Nanobody mutants against a heavy-metal-associated domain protein

The target is a heavy-metal-associated domain protein from Flavobacteriaceae.

Target sequence: MRTSIIIQNLKCGGCVKTIITKLAELPTISEIEINTKTSTVSFTTTNTDDALEVKAKLKALGYPSIEDANSILTKAKSFVSCASGRMK

Starting nanobody, numbered sequentially along the chain: QVQLVESGGGLVQPGGSLRLSCAASGFTDPLFSMGWYRQAPGKQRELVARFDSDGETDYADSVKGRFTISGDNAKNTVYLQMNSLKPEDTAVYYCNAGMVRYGPTIRVERYWGQGTQVTVSS

Predicted starting complex, target first:
Amino acid sequence: MRTSIIIQNLKCGGCVKTIITKLAELPTISEIEINTKTSTVSFTTTNTDDALEVKAKLKALGYPSIEDANSILTKAKSFVSCASGRMK
Amino acid sequence: QVQLVESGGGLVQPGGSLRLSCAASGFTDPLFSMGWYRQAPGKQRELVARFDSDGETDYADSVKGRFTISGDNAKNTVYLQMNSLKPEDTAVYYCNAGMVRYGPTIRVERYWGQGTQVTVSS
């Protein structure tokens, strides 16, 4: 199962090493890819529980998913979606 | 192709010592990290010790002070020195290597050895 998470706060290449090191603690995920231009972390896992743990680890490191913010708060979602997508 | 070959496992009494070795070959990209994981029957595989390219080490709390990870760049080999072994350390120990491929997308590939059995029993 291939999962991609768009994260917030990814600014520099040094942060990438921290992310890779922390995700490598999970032996059940593989093929980790990070696209710094799109702030996307992708990986392959055998089950959904591991994907949720990756999401939690990224959040704990200061890289919450954009979906996490949306699922918790219903505030100005439409503005964020409109601003985040296509014109940047 | 990358191969990881583990050795050094066996049966030992509590308080004893073992040294695990993992020889690595076939790398096409810079090695990011090497380390050891273990899996006891009925449990998930867990990190034991990891060594990265900056020389930083990371140990599970349960093994700190007893286990030491080290490397030999000339032989492309990582070692795990296990001292003061306890029955709780009984598991299959797996060598792990990570490589990072830099480019437009940064990719991490992980490789595993076959596992070597460590049994600590009276």

All structures and binding effects described here come from computation, and none has been measured.

The first mutant carries R50→N in the nanobody's CDR2, and computed binding goes down. In the starting design, R50 forms a salt bridge with E25 on the target's helix. Asparagine is shorter and uncharged, so it probably cannot replace that link, and the mutant has no reliably predicted binding mode. The starting design remains the template, the best design so far, on which each new mutant is built.

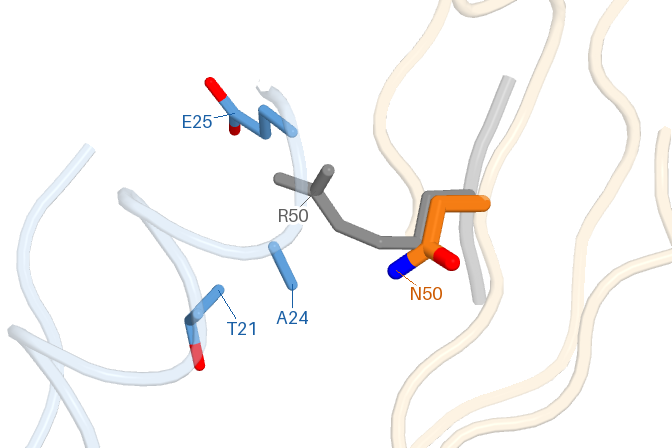
R50→N near target T21, A24 and E25, with the old side chain gray, the new one orange and target residues blue, as in all the close-ups. Dashes in these pictures mark polar contacts in a single prediction; the text follows the consensus of the predictions, so the two can differ.

Pairing P104→F with T105→S in CDR3 leaves computed binding about level. Position 104 only grazes target N35, whether it holds proline or phenylalanine. T105 rests against E33 on the target's strand, and serine keeps that contact while hydrogen bonding to E33 and reaching N35. These additions bring no net benefit, and the template is unchanged.

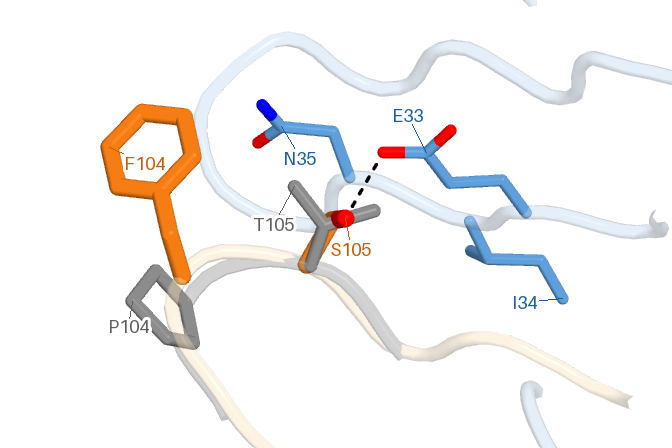
T105→S and P104→F beside target E33, I34 and N35.

With R50→H, computed binding goes down. Histidine is mostly neutral and lacks arginine's reach, making it an unlikely partner for target E25. As with asparagine, the model cannot place the nanobody with any certainty, so R50 stays.

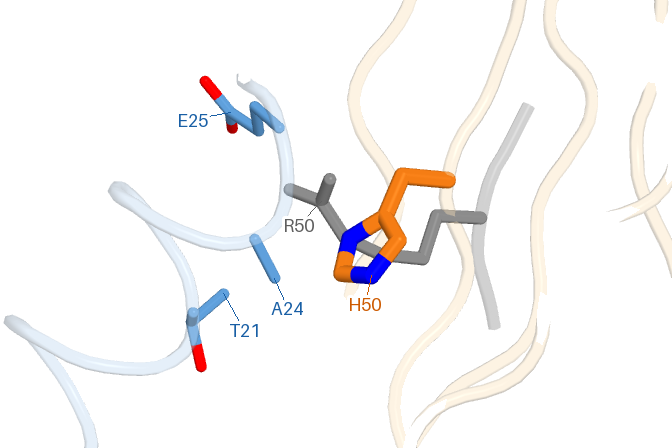
R50→H with target T21, A24 and E25.

R50→H is next combined with S53→T, also in CDR2, and computed binding again falls below the template's. S53 only brushes target K17, and the double mutant has no dependable docked structure. R50→H alone already has this effect, so little can be said about threonine except that it provides no rescue. Neither is kept.

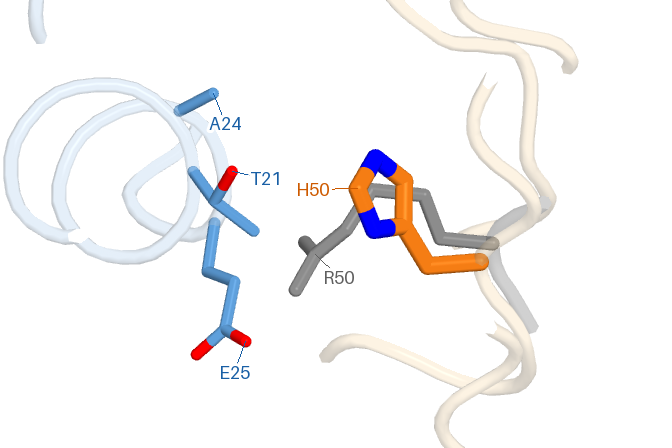
R50→H in the double mutant, near target T21, A24 and E25.

Computed binding goes down for D54→S in CDR2 together with I106→P in CDR3. In the template, D54 makes a salt bridge with target K17, while I106 lies against target V16 and shares a backbone hydrogen bond with I34. Serine removes the charge, and proline has no amide hydrogen for pairing with a strand. Either could contribute, but the predicted complex is too uncertain to tell, and both are dropped.

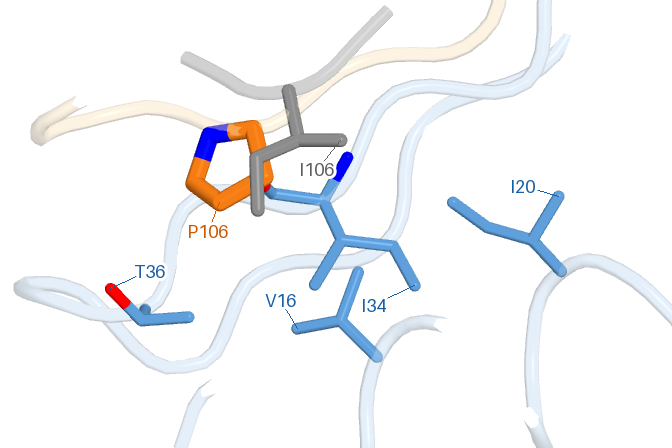
I106→P among target V16, I20, I34 and T36.

The CDR3 mutation Y102→E makes computed binding go up. Neither tyrosine nor glutamate holds a steady contact with the target. Nearby, however, the nanobody's T105 gains a hydrogen bond to target E33 and packs against N35. The effect may be indirect, through the way the loop sits, although the contacts do not establish a cause. This mutant becomes the template.

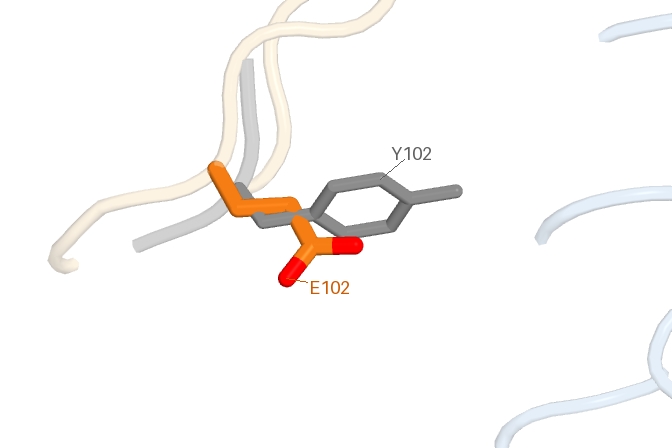
Y102→E, with no target residue close enough to draw.

E56→D in CDR2 plus T105→S produces no clear change in computed binding. E56 leans on R86 near the target's C terminus, a contact the shorter aspartate does not maintain. Serine at 105 retains the hydrogen bond to target E33 and the packing with E33 and N35, but loses touch with I34. The lost contacts appear dispensable, and the template stands.

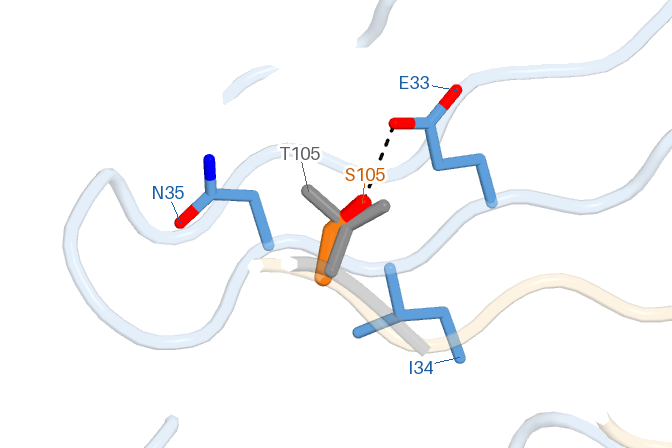
T105→S next to target E33, I34 and N35.

When R110→Y is introduced in CDR3, computed binding goes down sharply. R110 lies against target A24 and hydrogen bonds to the backbone of A24, L26 and I29, where the helix ends and turns into a loop. A rigid, bulky ring may fit this corner poorly compared with a flexible chain. No trustworthy arrangement of the complex emerges, and tyrosine is rejected.

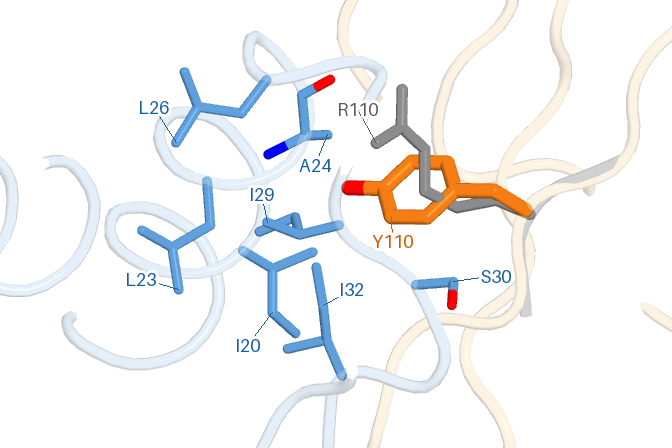
R110→Y overlaid on the template's pose, with target I20, L23, A24, L26, I29, S30 and I32.

R110→M holds computed binding roughly steady. Methionine still packs against target A24 but cannot make arginine's side-chain hydrogen bonds, and the nanobody's R50 also loses a hydrogen bond to the backbone of target T21. Tolerance of methionine suggests that a slender, flexible shape matters more at 110 than charge. The template keeps arginine.

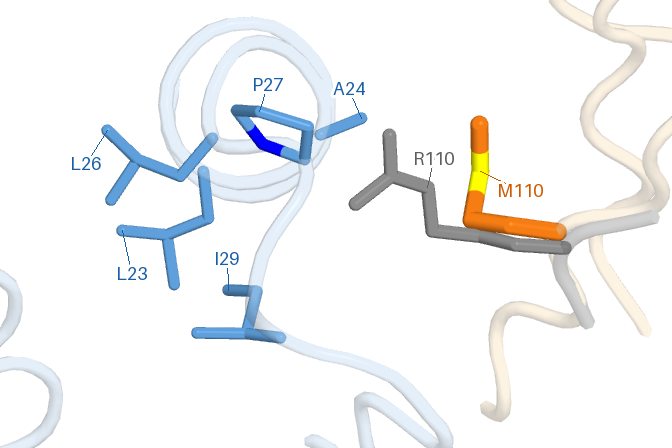
R110→M near target L23, A24, L26, P27 and I29.

For the combination of D52→I in CDR2 and E109→R in CDR3, computed binding goes up. D52 forms a salt bridge with target R86, whereas isoleucine packs against T21 on the helix. E109 has no steady partner, but arginine forms a salt bridge with target E31, placing a positive charge beside an acidic strand. Elsewhere in the nanobody, D54 gains packing with target K17, while T105 loses its hydrogen bond to E33 and its contact with N35. Both mutations are chemically plausible contributors, and their effects cannot be separated. Both enter the template.

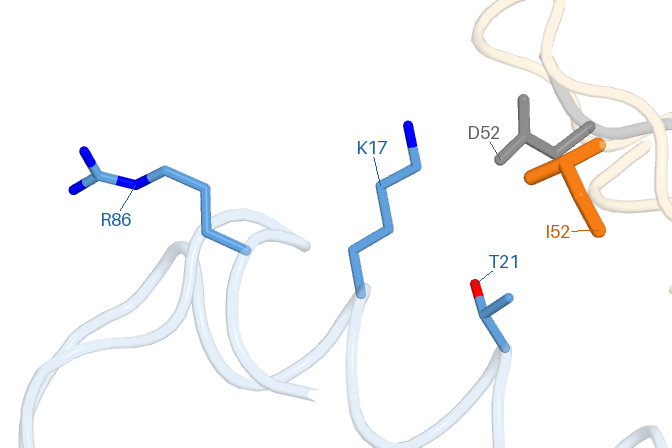
D52→I with target K17, T21 and R86.

D58→F in CDR2 sends computed binding down. D58 sits close to target E25, so removing its negative charge might seem helpful. Yet phenylalanine finds no steady contact, the nanobody's R50 loses its salt bridge with E25, and both R50 and I52 stop packing against target T21. Aspartate may help position these neighbors, or the ring may disturb them. D58 is retained.

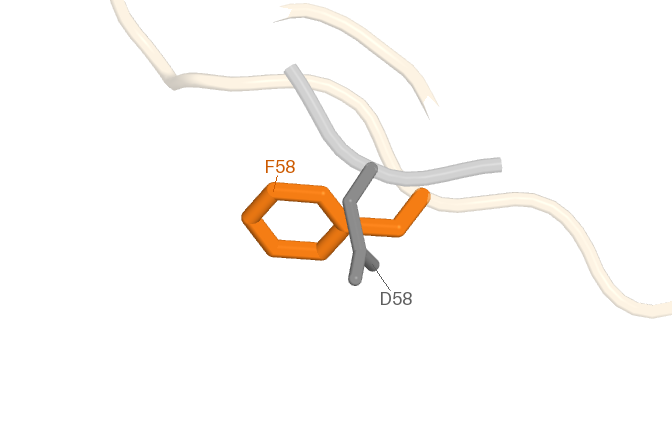
D58→F, with no target residue within drawing range.

Computed binding also goes down with F32→D in CDR1. The phenylalanine ring covers I20 and A24, a hydrophobic patch on the target's helix. Aspartate makes no lasting contact, and the nanobody's D54 loses its packing with target K17. A small charged group is probably a poor cover for this nonpolar surface, so F32 stays.

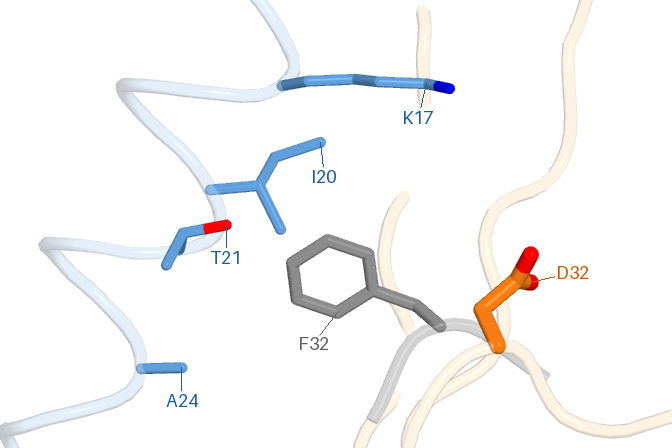
F32→D facing target K17, I20, T21 and A24.

After P104→E, computed binding is essentially unchanged. Proline only skims target I34, N35 and T36, while glutamate reaches K37 and forms a salt bridge. An ion pair at the edge of an interface may gain little over interactions with water, which could explain the flat result. The mutation is not adopted.

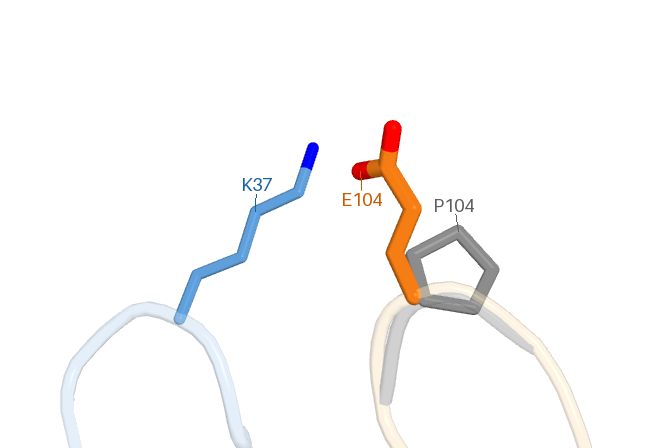
P104→E beside target K37.

R107→K in CDR3 makes little difference to computed binding. Arginine both packs against target E33 and forms a salt bridge with it. Lysine preserves only the packing, despite its positive charge, so the bridge seems to add little. R107 remains in the template.

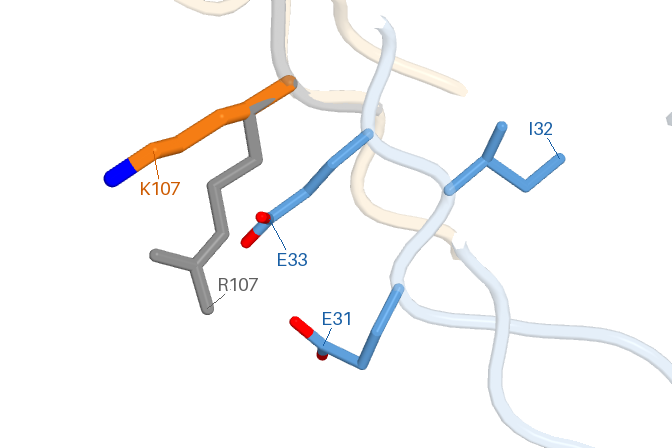
R107→K alongside target E31, I32 and E33.

With R107→I, computed binding again stays about the same. Isoleucine has no charge but still rests on target E33. Together with lysine, it suggests that packing along the strand is enough at this position. The template does not change.

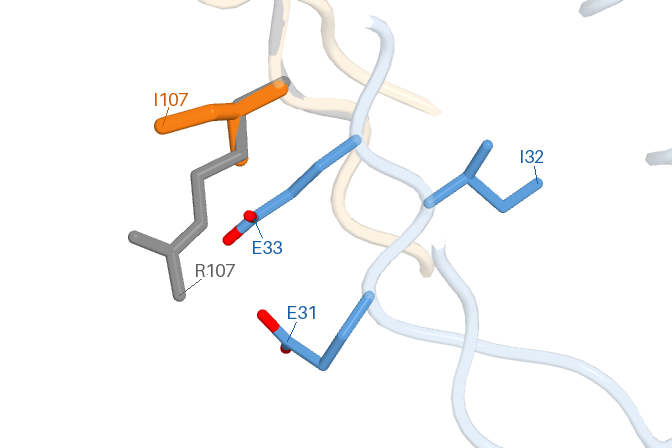
R107→I alongside target E31, I32 and E33.

The CDR3 pair T105→Y and V108→E brings computed binding down. Tyrosine keeps threonine's contact with target E33 and adds N35. Glutamate retains valine's packing against target I20 and I32 and its backbone hydrogen bond with I32, but puts a charge against hydrophobic side chains. The nanobody's F32 and V100 gain contacts with target K17 and I20, respectively, while R50 loses its salt bridge to E25 and D58 is no longer close to that residue. Burying glutamate is a likely cost, though tyrosine's share is unknown. Both mutations are discarded.

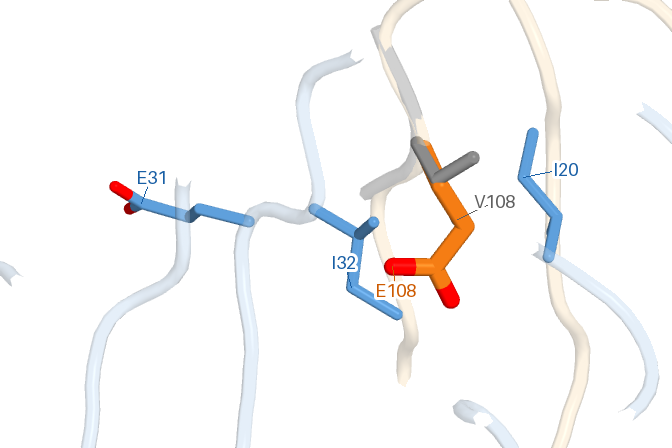
V108→E with target I20, E31 and I32.

R110→M is now made on the template containing I52 and R109, and computed binding goes up by a large margin. Arginine's hydrogen bonds to the backbone of target A24, L26 and I29 disappear. Methionine packs against A24 and S30, and its backbone hydrogen bonds with that of S30, extending the pairing between CDR3 and the target's strand. In the nanobody's framework, Y37 gains a hydrogen bond to the backbone of target E25, and both Y37 and L47 pack against that residue. R50 loses its salt bridge to E25, but D58's like charge is also no longer nearby.

The same mutation was neutral earlier, so its value appears to depend on I52, R109 or both. Perhaps R109's link to target E31 helps align the neighboring backbone. M110 joins the template.

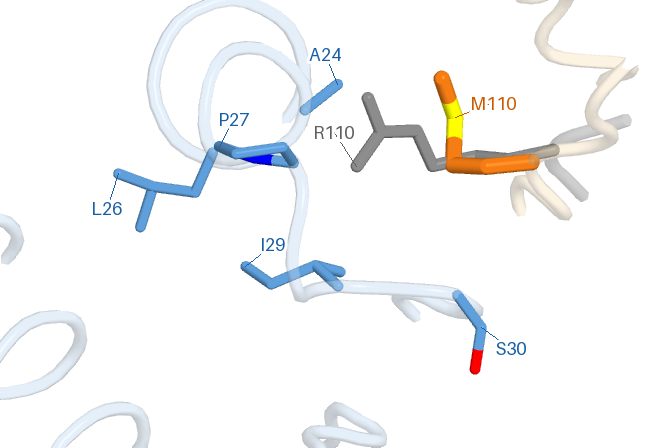
R110→M with target A24, L26, P27, I29 and S30.

Combining D54→G with I106→T leaves computed binding near the template's level. Glycine gives up the salt bridge and barely reaches target K17, but the nanobody's F32 now packs against K17 and S53 makes a backbone hydrogen bond to it. R50 trades packing on target E25 for a salt bridge. Threonine, branched like isoleucine, preserves the contact with target V16 and the backbone bond with I34. This hints that proline was the larger problem in the earlier mutant at these positions, although neither mutation is isolated. The template is kept.

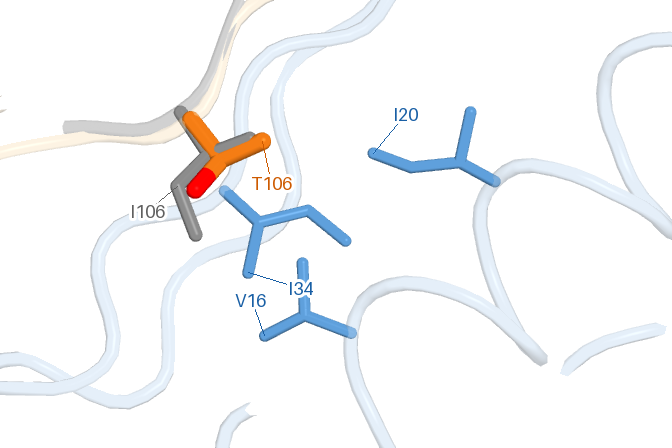
I106→T among target V16, I20 and I34.

The best design carries D52→I, Y102→E, E109→R and R110→M. Its computed binding is far above that of the starting nanobody, and its interface is predicted with confidence.

Final sequence: QVQLVESGGGLVQPGGSLRLSCAASGFTDPLFSMGWYRQAPGKQRELVARFISDGETDYADSVKGRFTISGDNAKNTVYLQMNSLKPEDTAVYYCNAGMVREGPTIRVRMYWGQGTQVTVSS

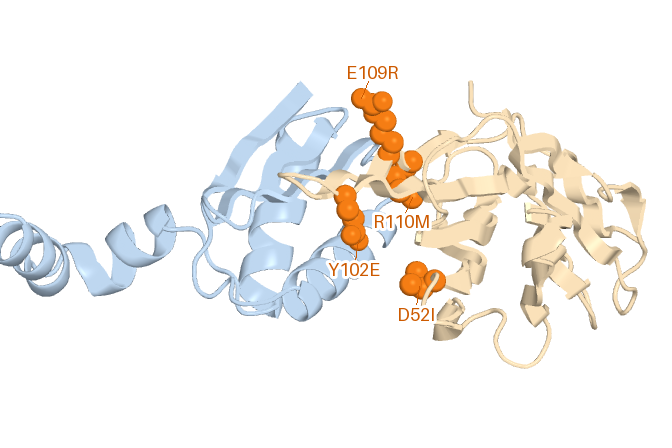
The whole final complex, with the target pale blue, the nanobody pale orange and side chains that differ from the start as orange spheres.

Against this target, the predictions favor a CDR3 that pairs with the exposed strand, using the backbones of nanobody positions 106, 108 and 110 to bind target I34, I32 and S30. They favor a branched side chain at 106, hydrophobic valine at 108 and flexible methionine at 110, the last in the company of I52 on target T21 and positively charged R109 opposite E31. Along the helix and following loop, they favor aromatic F32 over target I20, long R50 across T21 and E25, and the framework's Y37, R45, L47 and W112 around E25 and P27. Glutamate is preferred to tyrosine at 102 despite making no steady contact, while positions 104 and 107 are permissive.

The predictions argue against asparagine or histidine at 50, aspartate at 32, phenylalanine at 58 and tyrosine at 110. Proline at 106 and glutamate at 108 are also suspect, though each is seen only in a double mutant. Overall, they favor continuous backbone pairing and well-fitted packing over simply adding salt bridges.